Student: The target is an AMP-binding protein from Streptomyces.

Target sequence: MERAPDTVAVVCEDQRWTYREVNERANQLARLLLQAGAGPERRIALALPRSAQTITAILAVLKTGAAYVPLDPDYPRERLAYLLRDSDPTALITTTDIAATLPTPNHTTPRVLLDHPDTTARLQTL

Starting minibinder: SRLKRRYENFKTAIDFAKELLSEFGNEEDLDFLRVEIRRVFGEQRLSLRSDIDKEIKSNSKLSKETVRQYRDMQSEIEEKMKDFLKFIKELSN

In silico complex, binder last:
């Protein structure tokens, strides 16, 4: 039987990540999430393809003590909208392309777009 | 309560970590992720237990039933962590 729809899939195309690289990036992202209000009482939504960045993002959320809410972009939009409202996430970690397919629950939930140059630049300073 | 939310988040995070570790694609990456994730949950376990202890000690208005619920949460935190550690050990084989 295949995994549930909310299961994170691991995909490592031609890229190998050292422990140092994953941990350093996860620490940077965790600091960004803490600035956005993450913490042990909070939830972070994740809508990402399986990749080294997804592994890094999960580790970052765990480092803040928050729980994460996986969002499968292939879920019906009504279900995605419900999950976003019900979880009331402190932040949504995603990519530019996936974000365009997701419902917009409100304007106050910060979106962290991992592929966006502004995010990359900000992470390097953390 | 905030402690109950943290308790539920701890359990949910462990379940997702088990799923991630079950689906990770190469053994070297699995080894370093296991060490780091185990360390993170160890710290969260101790912090949450300690904060529950502090709440019980500092809030004289807690009912006996609420104190029992908090102690049950601490026991379940320990059980969840023990189950996670068994899972990690089995992945090493």
């Amino acid at each position: 039987m295949e995994r549930a729809p909310d299961t994170v899939a691991v995909v490592c195309e031609d890229q190998r990540w050292t422990y140092r690289e994953v941990n350093e990036r996860a620490n940077q992202l965790a600091r960004l999430l803490l600035q956005a209000g993450a913490g042990p009482e909070r939830r972070i939504a994740l809508a990402l393809p399986r990749s080294a960045q997804t592994i890094t993002a999960i580790l970052a959320v765990l480092k803040t003590g928050a729980a994460y809410v996986p969002l499968d972009p292939d879920y019906p939009r009504e279900r995605l909208a419900y999950l976003l409202r019900d979880s009331d996430p402190t932040a949504l970690i995603t990519t530019t392309d996936i974000a365009a397919t997701l419902p917009t629950p409100n304007h106050t939930t910060p979106r962290v777009l991992l592929d966006h140059p502004d995010t990359t630049a900000r992470l390097q300073t953390l | 309560s905030r402690l109950k939310r943290r308790y539920e988040n701890f359990k949910t995070a462990i379940d997702f970590a088990k799923e991630l570790l079950s689906e990770f694609g190469n053994e070297e990456d699995l080894d370093f992720l296991r060490v780091e994730i185990r360390r993170v949950f160890g710290e969260q376990r101790l912090s949450l237990r300690s904060d529950i202890d502090k709440e019980i000690k500092s809030n004289s208005k807690l009912s006996k039933e609420t104190v029992r619920q908090y102690r049950d949460m601490q026991s379940e935190i320990e059980e969840k962590m023990k189950d996670f550690l068994k899972f990690i050990k089995e992945l090493s084989n």

The structures and binding effects discussed here, however plausible, are predictions rather than measurements.

Could G to D at position 25 strengthen the binder's hold on the target?

Tutor: No, it likely reduces binding sharply. The binder's G25 sits in a loop without a lasting target contact, yet the mutant cannot be placed reliably on the target. Glycine may allow a turn that other residues make poorly.

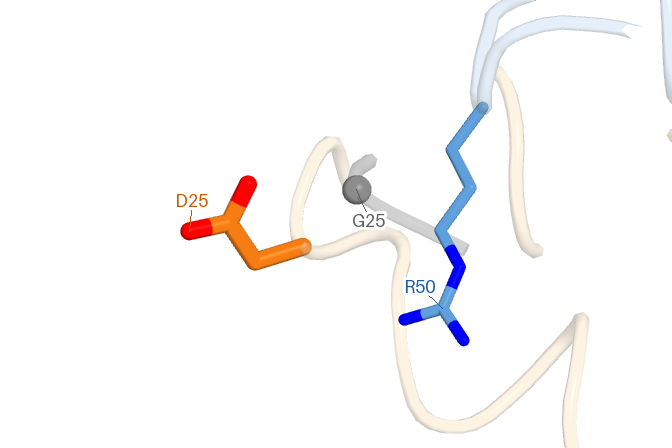
G to D at position 25 near target R50, with the old residue gray, the new one orange and the target blue. Throughout, dashed lines are the polar contacts of just the one model drawn; only those that persist from model to model count as bonds in the text.

Student: Do E to D at position 19 and E to T at position 23 reduce affinity?

Tutor: No, predicted affinity stays about the same, so the starting design remains the baseline. On the binder's first helix, position 19 makes no stable contact either way, and position 23 only grazes target R50 before and after. There seems little to lose by shortening them.

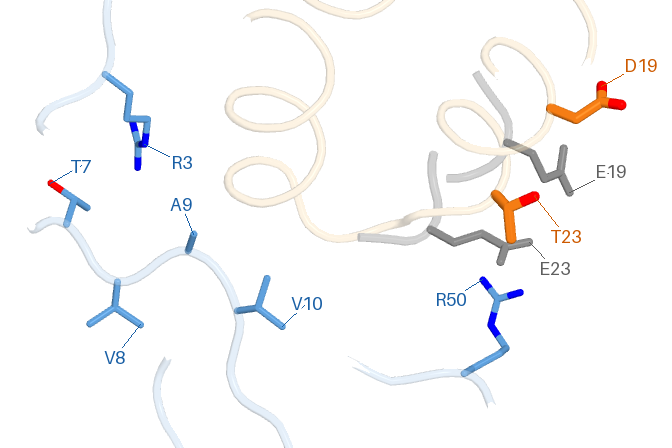
E to D at position 19 and E to T at position 23, with target R3, V10 and R50.

Student: If we introduced L to Y at position 20, E to R at position 36 and Q to M at position 44, should we expect improvement?

Tutor: No, expect a steep decline. In the baseline, L20 rests against target I58, E36 forms a salt bridge with target K63, and Q44 hydrogen-bonds to the backbone of target L62. The mutant has no dependable pose. Tyrosine adds bulk, arginine reverses the charge and methionine lacks the bonding amide, so any could be responsible.

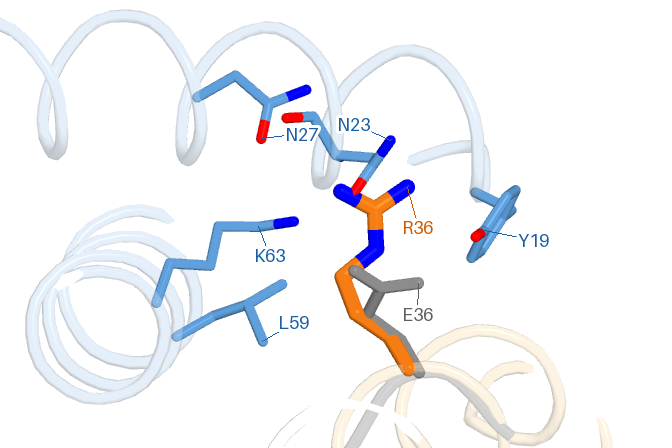
E to R at position 36, laid onto the baseline pose, with target Y19, L59 and K63.

Student: Could R to N at position 5, R to W at position 6 and N to Y at position 9 boost binding?

Tutor: No, they likely reduce it. Both binder arginines lie against target E41, with R6 also meeting P40, while binder N9 hydrogen-bonds to the backbone of target P40 and R42. The mutant's placement is uncertain. Two large rings and less positive charge may suit this polar loop poorly.

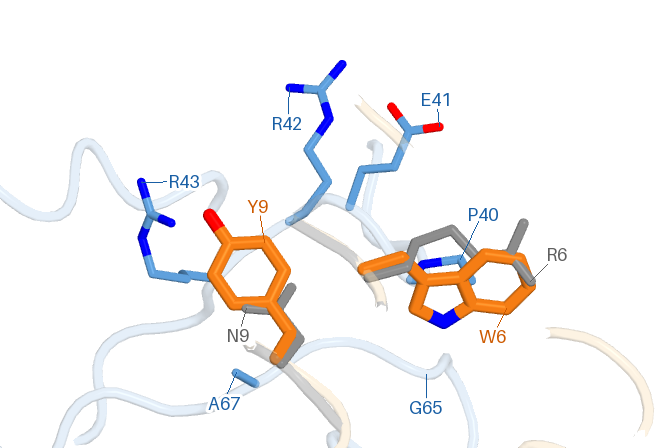
R to W at position 6 and N to Y at position 9, laid onto the baseline pose, with target P40, E41 and R42.

Student: Do R to K at position 2, F to V at position 32 and I to M at position 37 reduce affinity?

Tutor: Yes, predicted affinity falls a long way. The baseline pairs R2 with target E41 in a salt bridge, and sets F32 and I37, on its second helix, against target Y19 and L59. No convincing pose remains. Lysine keeps the charge, so disturbed hydrophobic packing is a plausible cause, though unproven.

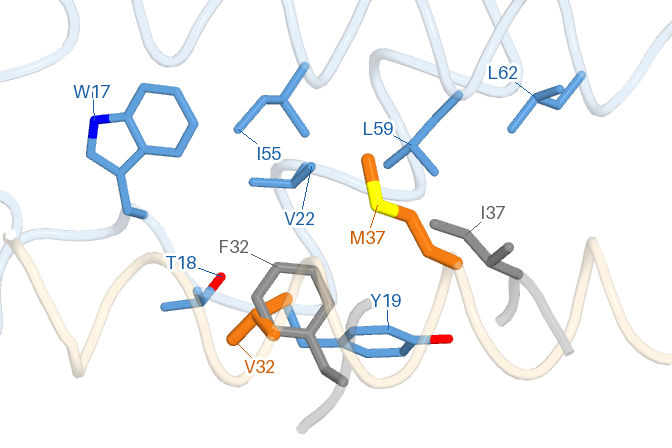
F to V at position 32 and I to M at position 37, with target Y19, V22 and L59.

Student: With G to T at position 25, should we expect the binder to improve?

Tutor: No, expect a large decline. As with aspartate, the binder loses its well-defined placement, and direct contacts don't explain why. Two different replacements failing supports the idea that this loop needs glycine's backbone freedom.

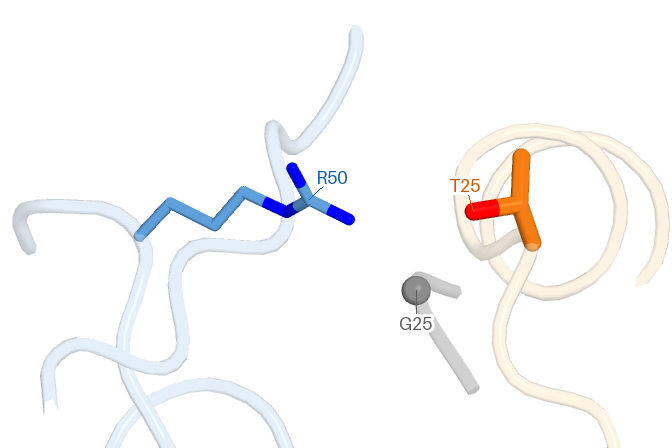
G to T at position 25, laid onto the baseline pose, near target R50.

Student: Could N to L at position 9 boost binding?

Tutor: No, binding likely stays level. Leucine gives up the hydrogen bonds to the target backbone, keeps touching target A67 and adds R43. The binder shifts, losing some packing while its R5 gains a salt bridge to target D86 and its A13 backbone bonds to target Y68. The gains and losses may cancel.

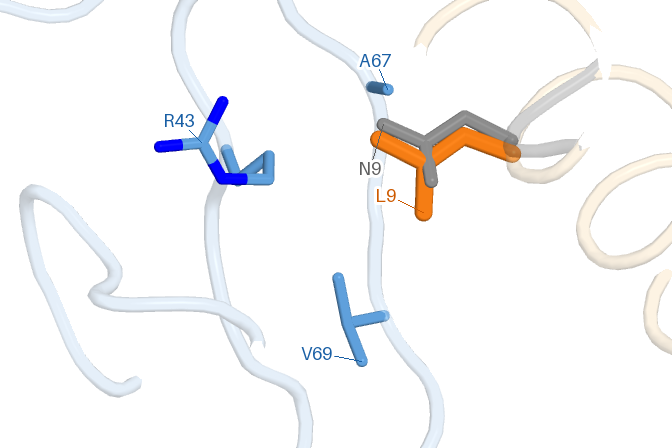
N to L at position 9, with the old binder laid onto the new pose beside target R43, A67 and V69.

Student: Do A to W at position 13 and E to F at position 23 reduce affinity?

Tutor: No, they leave predicted affinity much as it is. Binder A13 only brushes target L62, whereas tryptophan lies against target I58, V61, L62, A66 and Y68 and bonds to A66's backbone. Binder position 23 loses its faint touch on target R50. The contacts don't explain why so much new packing brings no gain.

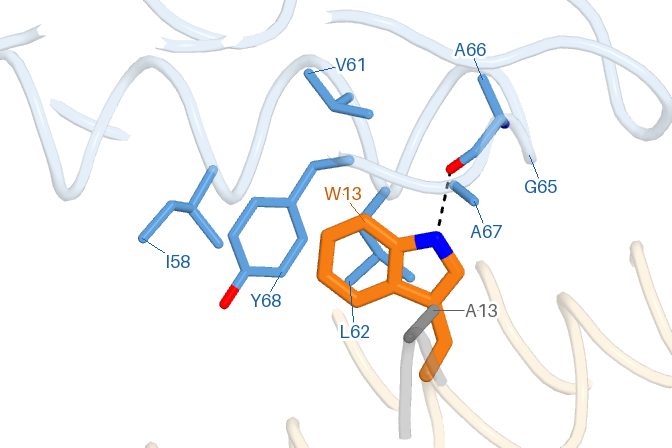
A to W at position 13, with target I58, V61, L62, A66 and Y68.

Student: If we introduced R to H at position 6, should we expect improvement?

Tutor: No, expect a decline. Histidine still meets target P40 but loses E41, and the pose moves. A shorter, mostly neutral side chain is probably a poorer partner for that acidic residue.

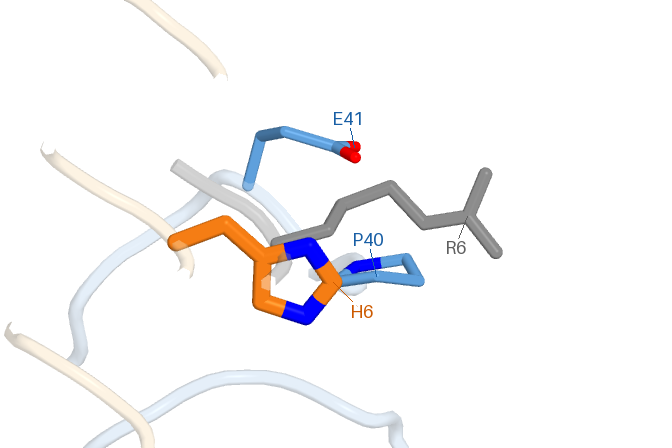
R to H at position 6, with target P40 and E41.

Student: Could F to Q at position 24 strengthen binding?

Tutor: No, it likely weakens it. The binder's F24, at the end of the first helix, covers target I55, and with glutamine the pose becomes doubtful. A polar amide presumably shields that hydrophobic side chain less well than a ring.

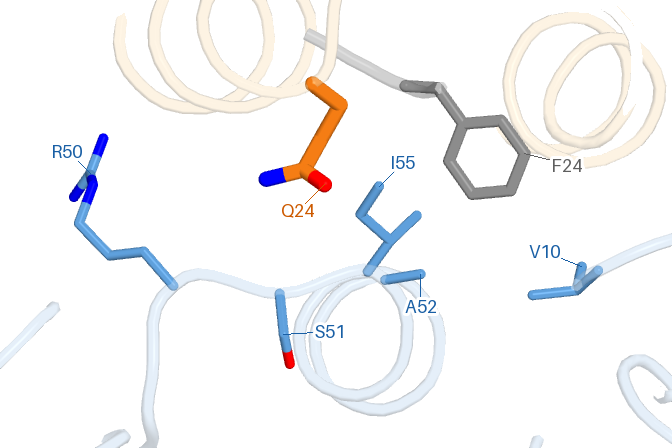
F to Q at position 24, with target V10, R50 and I55.

Student: Does D to V at position 29 reduce affinity?

Tutor: No, modelled affinity holds roughly steady. The binder's loop aspartate has no regular partner, while valine touches target V8 and A9 and bonds through its backbone to target Y19. These additions bring no evident benefit, and the mutation is not kept.

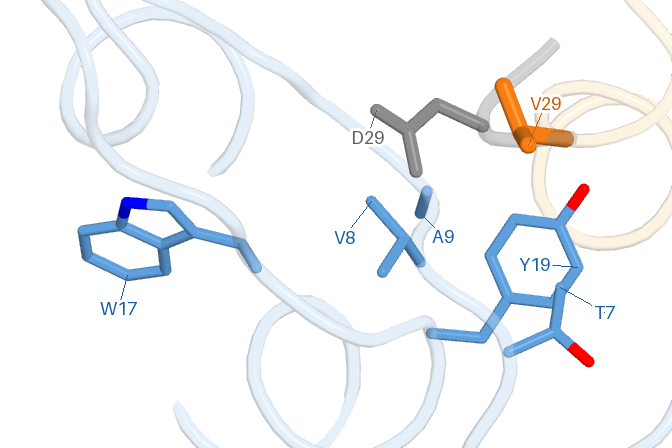
D to V at position 29, with target V8, A9 and Y19.

Student: Should we expect L to R at position 33 to improve the binder?

Tutor: No, expect a severe decline. Binder L33, on the second helix, only skims target I55 and L59, but with arginine no trustworthy pose emerges. A long, charged side chain probably fits badly against this hydrophobic surface.

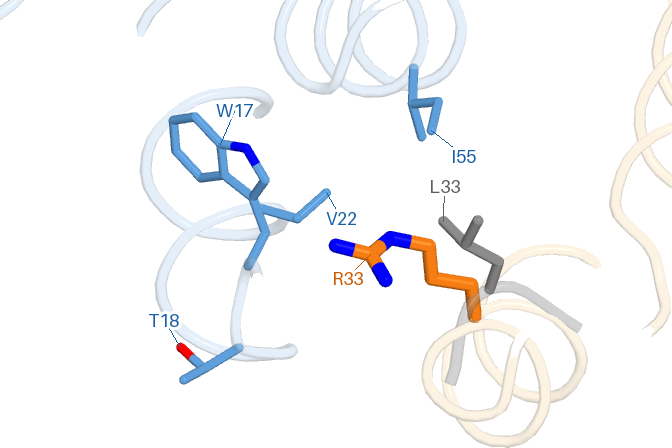
L to R at position 33, laid onto the baseline pose, with target W17, V22 and I55.

Student: Could E to I at position 19 and F to L at position 32 boost binding?

Tutor: No, they likely reduce it. Binder E19 has no persistent contact, while F32 leans on target Y19, and the mutant's pose is unresolved. Both mutants that remove this ring fare worse, which suggests it matters, although neither changes it alone.

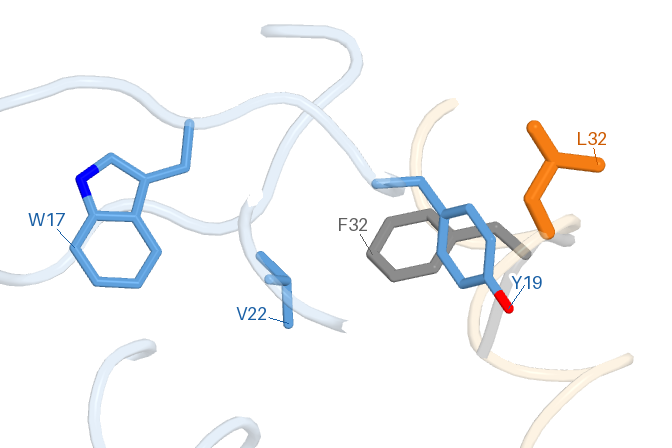
F to L at position 32, with target W17, Y19 and V22.

Student: Do R to K at position 6, E to I at position 19 and L to Y at position 20 reduce affinity?

Tutor: Yes, they are predicted to lower it. The baseline has R6 against target P40 and E41, and L20 against target I58; the mutant cannot be positioned with confidence. Tyrosine may crowd I58, but all three positions have changed in other losing mutants, so the cause stays open.

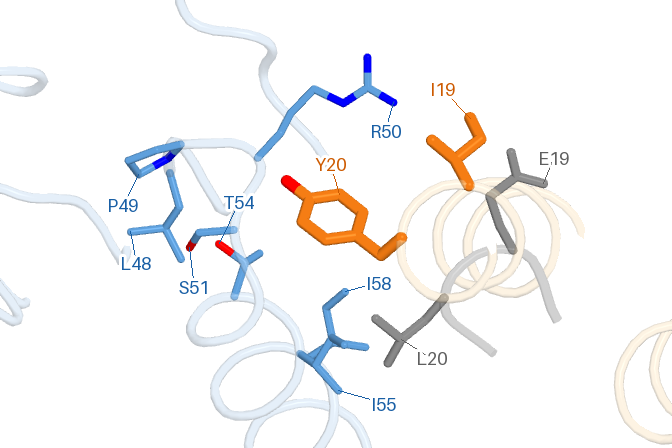
E to I at position 19 and L to Y at position 20, with target R50, I55 and I58.

Student: If we introduced V to I at position 40, should we expect improvement?

Tutor: Yes, improvement is expected, and this mutant replaces the starting design as the baseline. On the second helix, valine contacts target K63, while isoleucine reaches L62 as well. The pose adjusts, bringing binder F24 against target R50 and binder I37 against target L62. The extra carbon probably fills space along the target helix while keeping the branched, hydrophobic character.

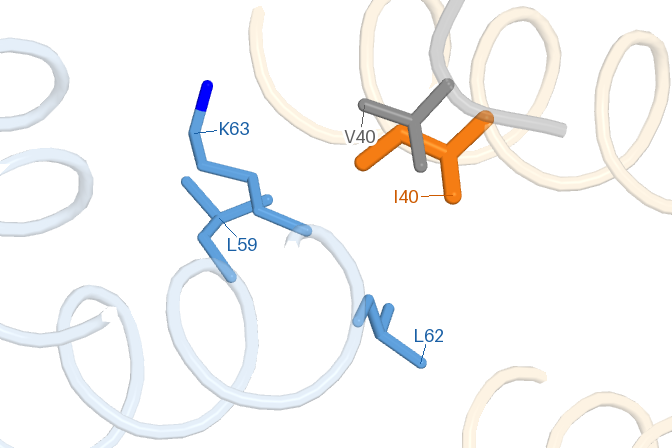
V to I at position 40, with target L59, L62 and K63.

Student: Could F to Y at position 16 and F to W at position 32 boost binding?

Tutor: Yes, they likely boost it, and both join the baseline. Binder position 16 keeps the same contacts with target Y68 and P70. At position 32, tryptophan retains the baseline's packing against target A9, Y19 and V22 and adds R3. Meanwhile binder D31 loses a salt bridge to target R3, and binder L33 loses contact with target L59. The broader ring may cover this patch better, but neither mutation is tested alone.

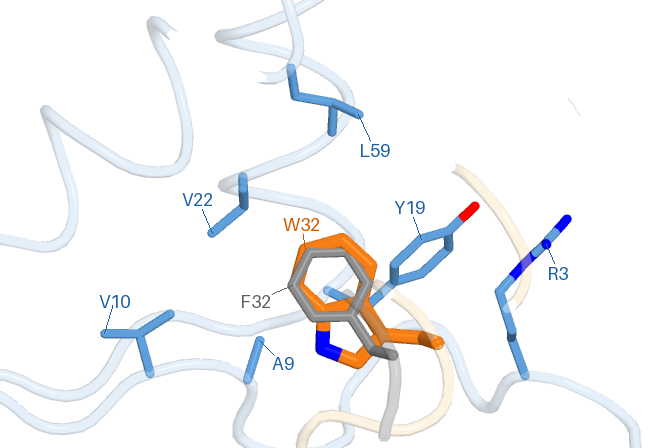
F to W at position 32, with target R3, A9, Y19 and V22.

Student: Does F to Y at position 24 reduce affinity?

Tutor: No, predicted affinity is essentially unchanged, and the baseline keeps F24. Phenylalanine here rests on target R50, whereas tyrosine rests on target I55. Set beside the decline with glutamine, this suggests that either aromatic ring serves.

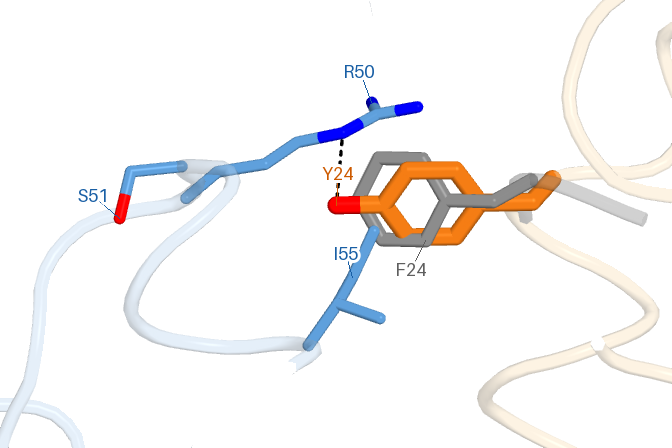
F to Y at position 24, with target R50, S51 and I55.

Student: If we introduced E to D at position 8, T to L at position 12 and Y to N at position 16, should we expect improvement?

Tutor: Yes, expect a gain, and all three are carried forward. On the first helix, D8 just reaches target R43, where E8 had no settled contact. T12 only grazed that arginine, but L12 nestles against it and target A67. Binder N16 gives up target P70, keeps the packing and backbone bond with target Y68, and adds a hydrogen bond to Y68's backbone. Binder L33 also regains target L59. Closer packing and an amide suited to the target strand could both help, though their shares cannot be separated.

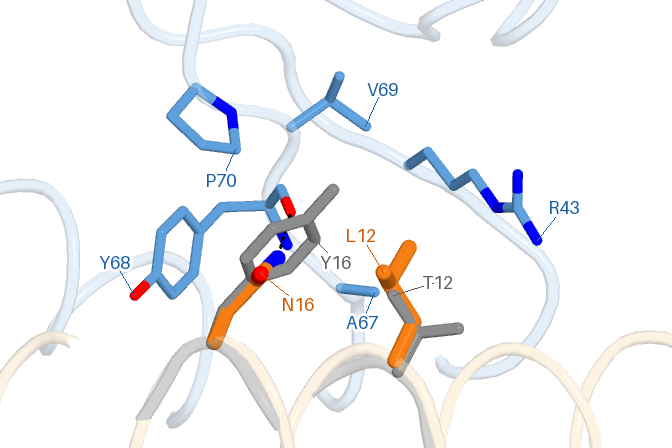
T to L at position 12 and Y to N at position 16, with target R43, A67, Y68 and P70.

Student: Which design comes out best overall?

Tutor: That last mutant, which has a confidently modelled interface and is predicted to bind far better than the start. It carries D8, L12, N16, W32 and I40.

Final sequence: SRLKRRYDNFKLAIDNAKELLSEFGNEEDLDWLRVEIRRIFGEQRLSLRSDIDKEIKSNSKLSKETVRQYRDMQSEIEEKMKDFLKFIKELSN

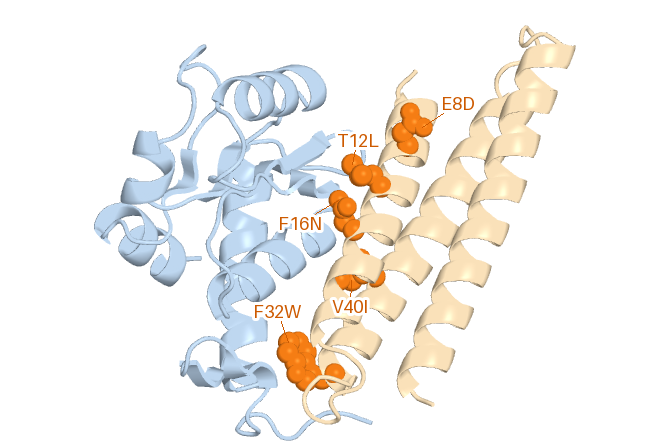
The final complex, with the target pale blue, the binder pale orange and side chains that differ from the start as orange spheres.

Student: What does this target want from a binder?

Tutor: The predictions favor hydrophobic side chains along the target's I55, I58, L59 and L62, supplied by binder L20, F24, L33, I37, I40 and F41. Isoleucine at position 40 is the only gain traced to a single mutation. They also favor an aromatic ring at position 24 and a large one at position 32, facing target Y19 and V22, although the evidence for position 32 comes from combined mutations.

Along the target's strands, the best design uses L12 against target R43 and A67, and N16 to bond with the backbone of target Y68. Around these, binder R2 and R6 meet target E41, binder E36 pairs with target K63, and the binder's N9 and Q44 bond to the target backbone, though leucine is tolerated at position 9.

The predictions argue against replacing the binder's G25 and against arginine at position 33, glutamine at position 24 or histidine at position 6. Less certainly, they disfavor tyrosine at position 20, smaller side chains at position 32 and a reversed charge at position 36. Extra contacts, as at positions 13 and 29, are not enough in themselves to raise predicted affinity.